Editing a minibinder against ribonuclease P protein component

Target, ribonuclease P protein component from Flavobacteriales: MIKSLKSEKKIKKIFDNGLTIKQEALSLKFYNFKDNEKLFGVSVPKKNFKQAVKRNLLKRKIREQVISSNLYGSVSFGVSFFIIYNSKEILGSKEIKAALEVIAQKLALKN

Starting binder: NEEEEEESEEDRAERRRRRRERFKKFFQEKMKKAEAMYAAAAGGGDEEATEEFYEEFEIVAVVYEDVMEDFEDEDD

Folding the sequences together gives this model.
């Protein structure tokens, strides 16, 4: 079962000490907690998408592609992360998947 | 343990408010530090470093507001 990242302590640690990998409109920010969890969240900017329905649809699309693109499988257990969307346009699922695949490749090179 | 200690809507709202204030303080402190580094970079004329600090600010702000919204939904 894939679980969302909601821990206040973990979120703060990711933003204090985490690493960032960027590709096009997407960013991965992550930290290795060296535990048995692998949690992630997806963030979409309110300034670019003021309607909550559109933000939630985009978040769901991105979550689906995190799984289907092998990005989730490429992240080691113990690592928790955020996927951050930073664009005014809504990318299609194909473009999102392609960007996540490149992020997964970059993440593998850092290991 | 007790039905009489059941959390009310007002108590849940207050707990969400306190959590939001803790996160707000955390991110405001990070933004203050990055703003000082941004000012130092801008005073030195390093536009690339200035843009990098600004981009990190935007990422932090996006995640902060989005995470706070998710916390409120989950508590419900």
């Amino acid at each position: 079962m894939i679980k969302s990242l909601k821990s206040e302590k973990k979120i703060k640690k990711i933003f204090d000490n985490g690493l960032t990998i960027k590709q096009e409109a997407l960013s991965l920010k992550f930290y290795n907690f060296k535990d048995n969890e692998k949690l992630f969240g997806v963030s979409v900017p309110k300034k670019n998408f003021k309607q909550a329905v559109k933000r939630n649809l985009l978040k769901r699309k991105i979550r689906e592609q995190v799984i289907s693109s092998n990005l989730y499988g490429s992240v080691s257990f113990g690592v928790s992360f955020f996927i951050i969307y930073n664009s005014k346009e809504i990318l299609g699922s194909k473009e999102i998947k392609a960007a996540l695949e490149v992020i997964a490749q970059k993440l593998a090179l850092k290991n | 343990n007790e039905e009489e200690e059941e959390e009310s809507e007002e108590d849940r709202a207050e707990r969400r408010r306190r959590r939001r204030e803790r996160f707000k303080k955390f991110f405001q402190e990070k933004m203050k530090k990055a703003e000082a580094m941004y000012a130092a970079a801008a005073g030195g004329g390093d536009e690339e470093a200035t843009e990098e600090f600004y981009e990190e600010f935007e990422i932090v702000a996006v995640v902060y507001e989005d995470v706070m919204e998710d916390f409120e939904d989950e508590d419900d």

All structures and binding effects here are computational estimates, untested by experiment.

1. Does F26L/E65R/D66E/V67I damage the interface? On the binder's first helix, F26 packs against target K12, F15 and D16. On its second, D66 hydrogen-bonds to target S43 and pairs with K59, while E65 and V67 graze target K46 and I11. Prediction: yes, binding likely suffers. No reliable pose emerges, and the starting binder remains the working design. Losing the aromatic ring or placing arginine near a lysine could each be responsible.

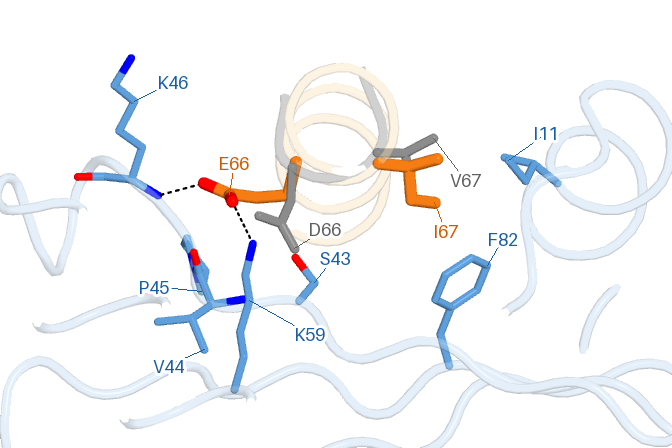
D66E and V67I near target I11, S43 and K59, with old side chains gray, new ones orange and target residues blue. Only one of the repeated predictions is pictured each time, with dashes for its possible hydrogen bonds; some don't hold up in repeat predictions, and the text doesn't count them.

2. How does E55L look for binding? E55, on the second helix, forms a salt bridge with K22 on a target strand. Prediction: promising, as binding improves. Leucine packs against that same K22, and E55L enters the working design. A lysine has a long hydrocarbon stem, and covering it may be worth more here than an exposed charge pair.

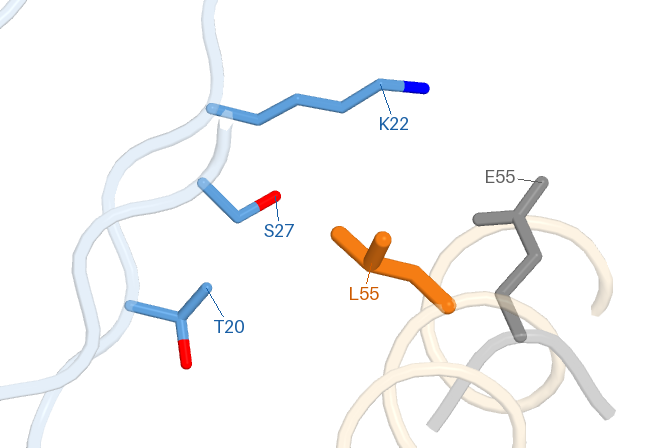
E55L beside target T20, K22 and S27.

3. Is F26D/V62S/E65M/F71E predicted to be worth synthesizing for tighter binding? F26 lies against target K12, F15 and D16, and second-helix V62 against target S43, V44, P45 and I84. E65 brushes target K46, and F71 has no lasting contact. Prediction: no, it probably binds far worse. The model cannot place it reliably, and it is dropped. Two nonpolar contact residues become small and polar, and D26 would face the like-charged target D16, though no single edit can be blamed.

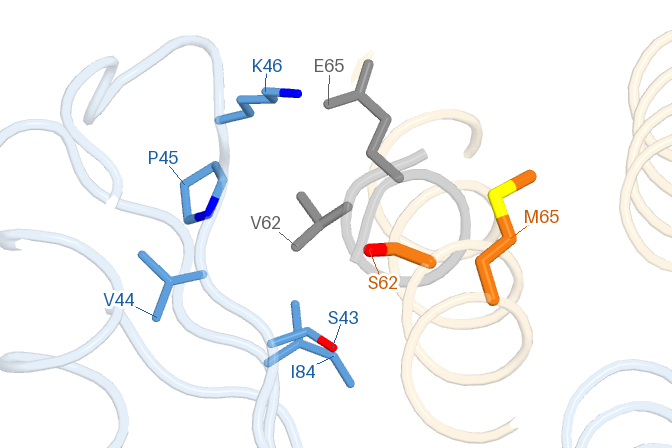
V62S and E65M, overlaid on the earlier design's pose, near target S43, V44, P45, K46 and I84.

4. Is Y54L/V62T a gain or a loss? Second-helix Y54 makes no steady contact, while V62 sits against target S43, V44, P45 and I84. Prediction: seemingly a gain, and both edits are kept. L54 also stays off the target. T62 retains all of valine's partners, probably because threonine has a similar branched shape, and binder E65 gains a hydrogen bond to the backbone of target K46. Which edit helps is unresolved.

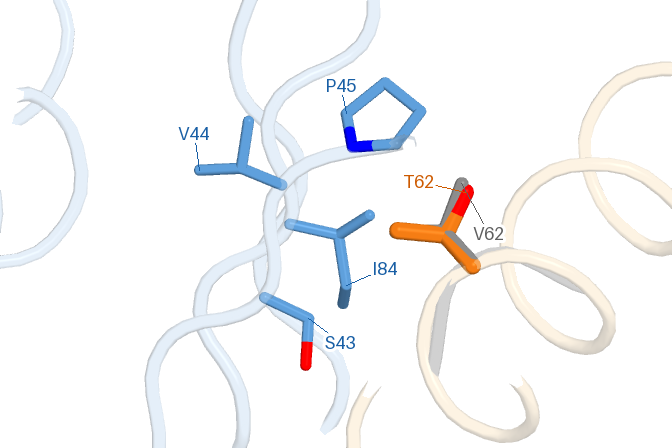
V62T against target S43, V44, P45 and I84.

5. Is L55K/E69M predicted to bind less well than the working design? L55 rests on target K22. E69, late in the second helix, packs on target K46 and forms a salt bridge with R55. Prediction: yes, far less well. It has no dependable pose and is discarded. Both edits plausibly clash with a basic surface, since one brings a positive charge to target K22 and the other takes a negative charge from target R55.

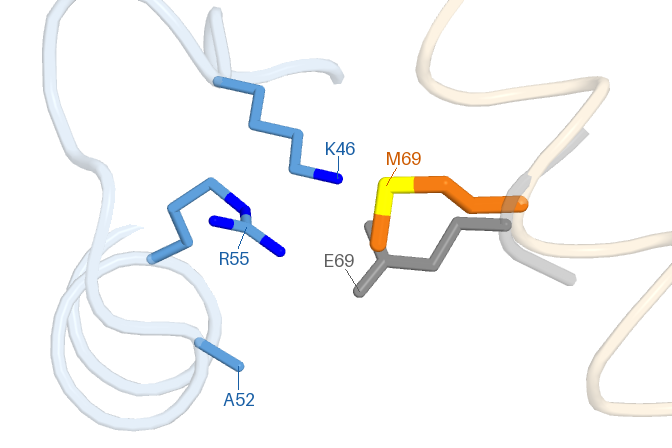
E69M near target K46, A52 and R55.

6. Does F27P harm the interface? F27, in the first helix, packs against target I11 and F15. Prediction: yes, binding likely suffers badly. No convincing complex forms, so F27 stays. Proline removes a large hydrophobic ring and also lacks the backbone NH that a helix needs, so the cause could be lost packing, a distorted helix or both.

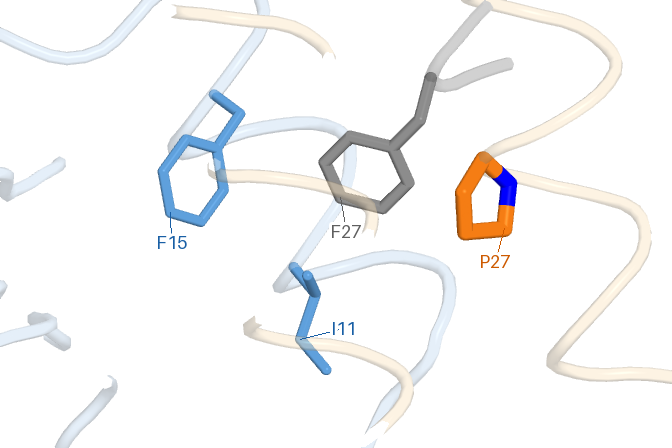
F27P beside target I11 and F15.

7. How does E69D look? E69 lies against target K46 and pairs with target R55. Prediction: unremarkable, with binding about unchanged. The shorter aspartate forms salt bridges with both residues, but the working design keeps E69. Either acid seems to serve this basic patch, and an extra salt bridge need not mean a better design.

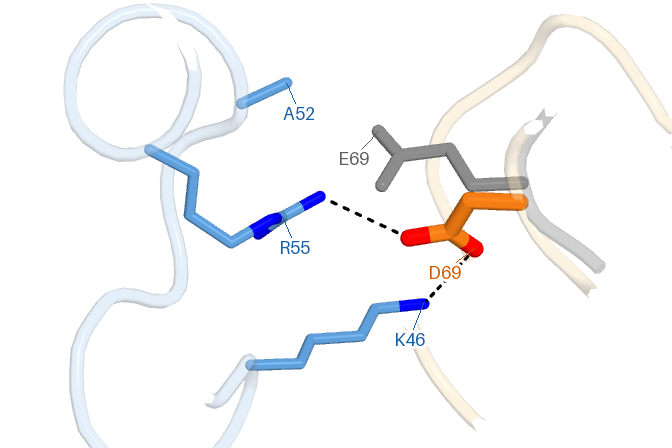
E69D near target K46, A52 and R55.

8. Is F23L/V67L worth making? First-helix F23 packs on target E8 and I11, while second-helix V67 has no steady partner in the working design. Prediction: yes, likely worth it, and both edits carry forward. L23 now lies against target E8 and K12, and the longer L67 reaches target I11. The edits may be complementary, with one helix taking over the hydrophobic contact that the other gives up.

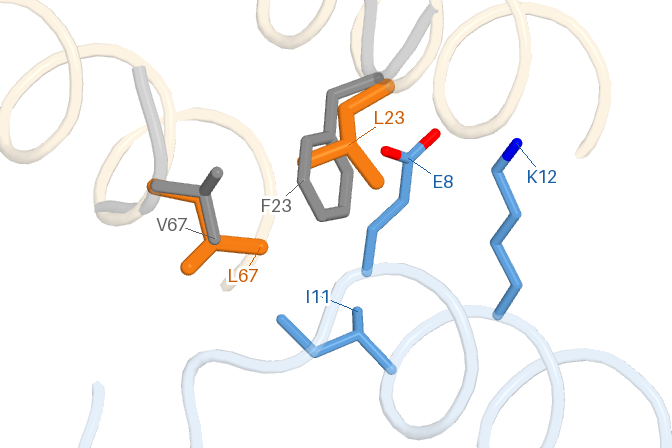
F23L and V67L around target E8, I11 and K12.

9. Is E58D/V60T a gain or a loss? Both sit on the second helix, where E58 skims target N86 and V60 packs on target F15. Prediction: seemingly neither, so the working design stands. D58 forms a salt bridge with target K47, T60 still touches F15, and binder E56 gains a hydrogen bond to target T20. These polar additions may only repay the cost of displacing water.

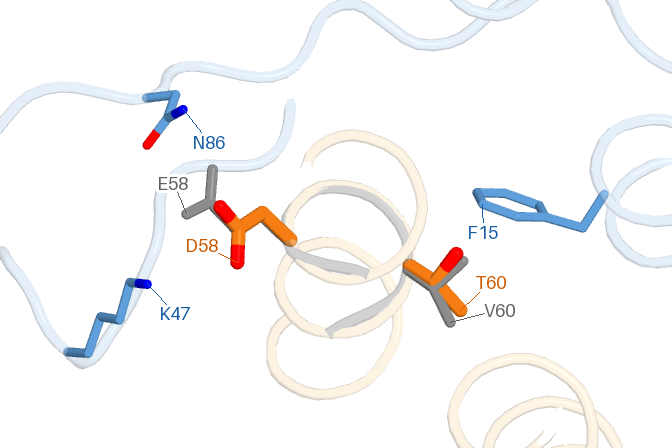
E58D and V60T with target F15, K47 and N86.

10. Is R19F/F27E/K30S/E56S expected to bind less well than the working design? On the first helix, R19 hydrogen-bonds to the backbone of target K6, F27 covers target I11 and F15, and K30 bonds to the F15 backbone and pairs with target D16. E56 pairs with target K29. Prediction: yes, much less well. With no trustworthy pose, it is set aside. A charge facing the hydrophobic I11 and F15 is a likely problem, but several polar links are removed too.

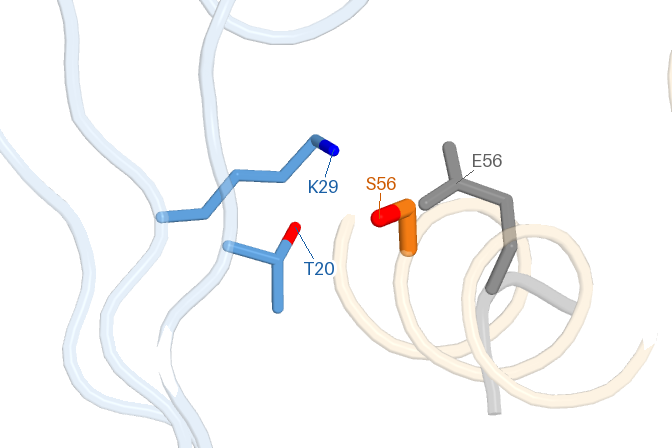
E56S, overlaid on the earlier design's pose, near target T20 and K29.

11. Does R22E/L23I/F27N/I59V damage the interface? First-helix R22 pairs with target E8 and sits near the like-charged K12. L23 touches those same residues, F27 packs on target I11 and F15, and second-helix I59 on target F15, S27 and I84. Prediction: yes, binding likely suffers severely. The pose becomes uncertain, and nothing is kept. Thinner hydrophobic cover around F15 could explain this, as could an acid facing E8.

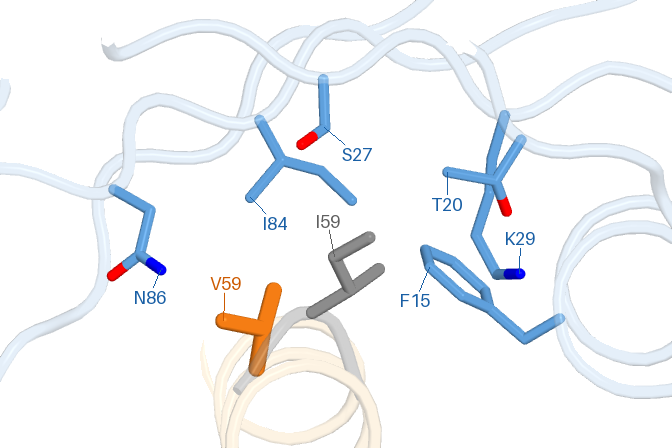
I59V among target F15, S27 and I84.

12. How does E56Y look for binding? E56, on the second helix, forms a salt bridge with K29 on a target strand. Prediction: unremarkable, with binding much the same. Tyrosine only brushes target F15 and K29, and it is not adopted. The salt bridge appears dispensable, while the ring finds little to pack against.

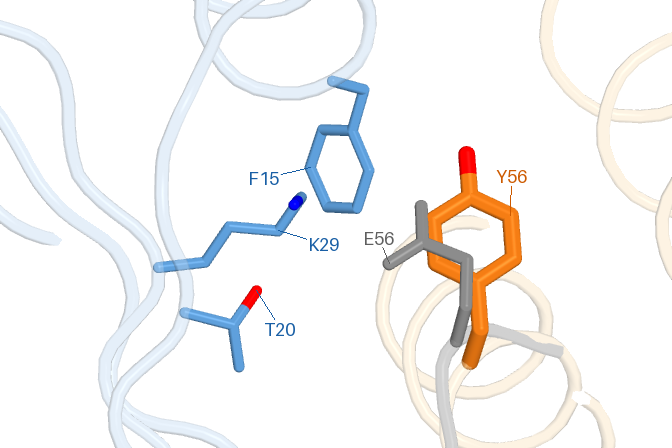
E56Y near target F15, T20 and K29.

13. Is E5P/S8T/R19K/V60T worth synthesizing? Binder E5 and S8 lie in the opening loop without steady target contacts. R19 bonds to the backbone of target K6, and V60 packs on target F15. Prediction: yes, it likely binds better, and all four edits join the working design. K19 keeps the backbone bond and adds packing on target E8, while P5 and T8 stay clear. T60 holds its contact, and the bond from binder E56 to target T20 reappears. V60T also featured in the neutral variant 9, which hints that the other edits contribute, though none is isolated.

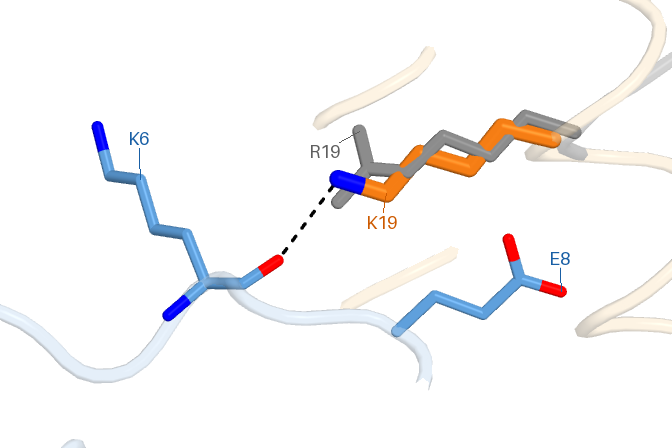
R19K beside target K6 and E8.

14. Is F26V/E69D a gain or a loss? F26 spans target K12, F15 and D16, and E69 pairs with target R55. Prediction: seemingly a large loss, so neither edit is kept. V26 reaches only K12, and binder L23 loses its contact with that residue, although binder K30 now packs on F15. D69 pairs with target K46 and R55. Since E69D alone was neutral in an earlier design, the missing ring at 26 is the likelier cause.

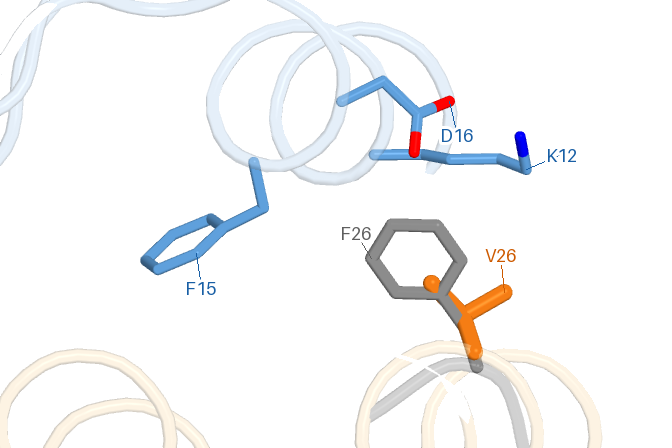
F26V facing target K12, F15 and D16.

15. Is R22K/F26Y/E58V/E69T predicted to bind less well than the working design? R22 packs and pairs with target E8, close to K12, and F26 covers target K12, F15 and D16. E58 hydrogen-bonds to target N86, and E69 pairs with target R55. Prediction: yes, less well, and it is left behind. Y26 keeps its packing and adds hydrogen bonds to K12 and D16. However, binder K22 and V58 merely pack on E8 and N86, and T69 just grazes target K46. The lost salt bridges and N86 bond may outweigh anything tyrosine offers.

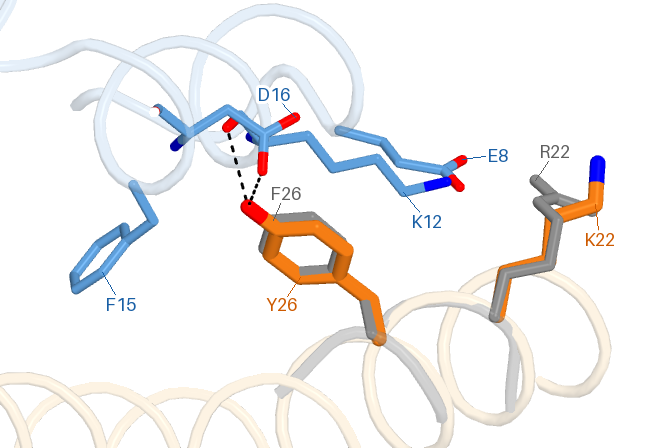
F26Y and R22K with target E8, K12, F15 and D16.

16. Does K30L/L67I hurt the interface? K30 forms a salt bridge with target D16, and L67 packs on target I11. Prediction: no, binding likely holds, though without a gain the working design stays as it is. L30 packs on target F15, and I67 still reaches I11. New hydrophobic contact may roughly offset the lost charge pair.

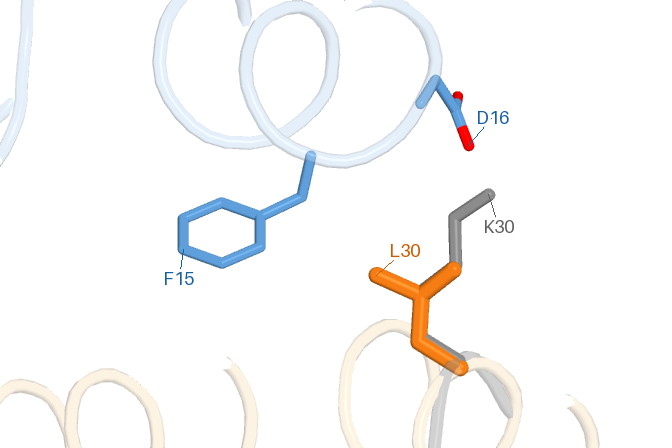
K30L beside target F15 and D16.

17. How does E21A look? E21 sits in the first helix with no lasting target contact. Prediction: unremarkable, with binding essentially unchanged, and E21 stays. Alanine makes no contact either and suits a helix, which probably explains why the swap matters so little.

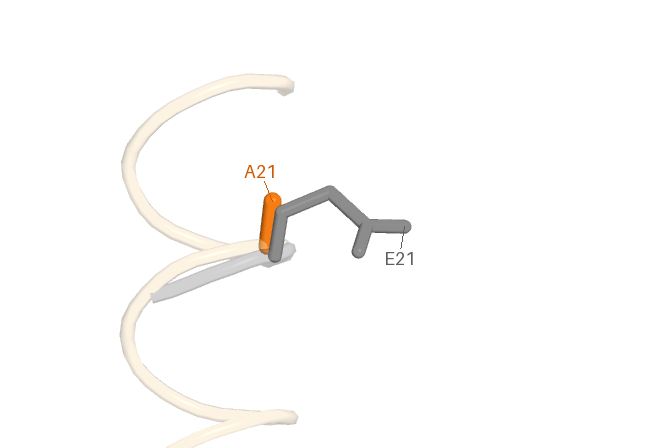
E21A, with no target residue close enough to be drawn.

18. Is F27I/L55R expected to be worth making for tighter binding? F27 lies against target I11 and F15, and L55 against target K22. Prediction: no, it probably binds far worse. It cannot be placed with confidence and is dropped. Isoleucine may not fill the ring's space, and arginine may repel K22. Each echoes an earlier loss at the same position, so either could be responsible.

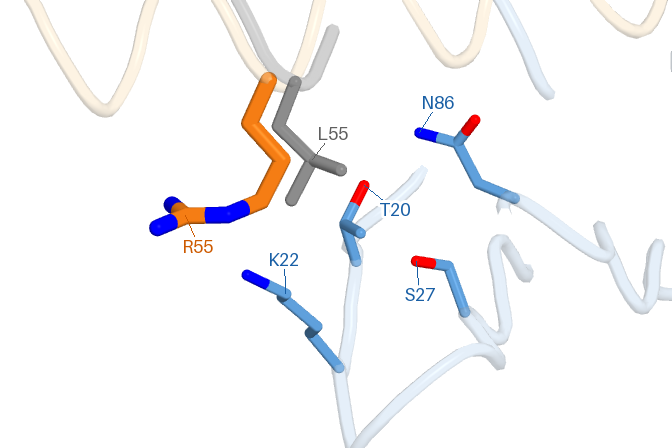
L55R near target T20, K22, S27 and N86.

The best design overall is variant 13, predicted to bind far better than the start. It carries E5P/S8T/R19K/F23L/Y54L/E55L/V60T/V62T/V67L.

Final binder: NEEEPEETEEDRAERRRRKRERLKKFFQEKMKKAEAMYAAAAGGGDEEATEEFLLEFEITATVYEDLMEDFEDEDD

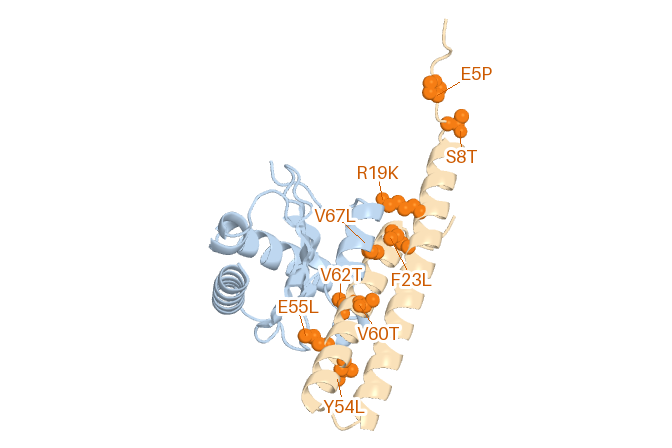
The final complex, with the target pale blue, the binder pale orange and side chains that differ from the start as orange spheres.

The predictions favor a binder whose two helices cover the target's hydrophobic I11, F15, F82 and I84. Phenylalanine is favored at binder positions 26 and 27: every variant replacing either fared worse, although only F27P was tried alone. I59 and V63 complete this core, threonine fits at 60 and 62, and leucines at 23 and 67 work well as a pair. Leucine at 55, against target K22, is the only edit predicted to improve binding by itself.

Around that core, the models favor charges that complement the target: binder R22 opposite E8, D66 opposite K59, and either acid at 69 opposite R55. Binder K19 and E65 add hydrogen bonds to the target backbone. The salt bridges from positions 30 and 56 appear replaceable, and extra polar contacts do not reliably help. The predictions argue against proline at 27, small or charged residues at 26 and 27, and, on the evidence of combined edits, a positive charge at 55.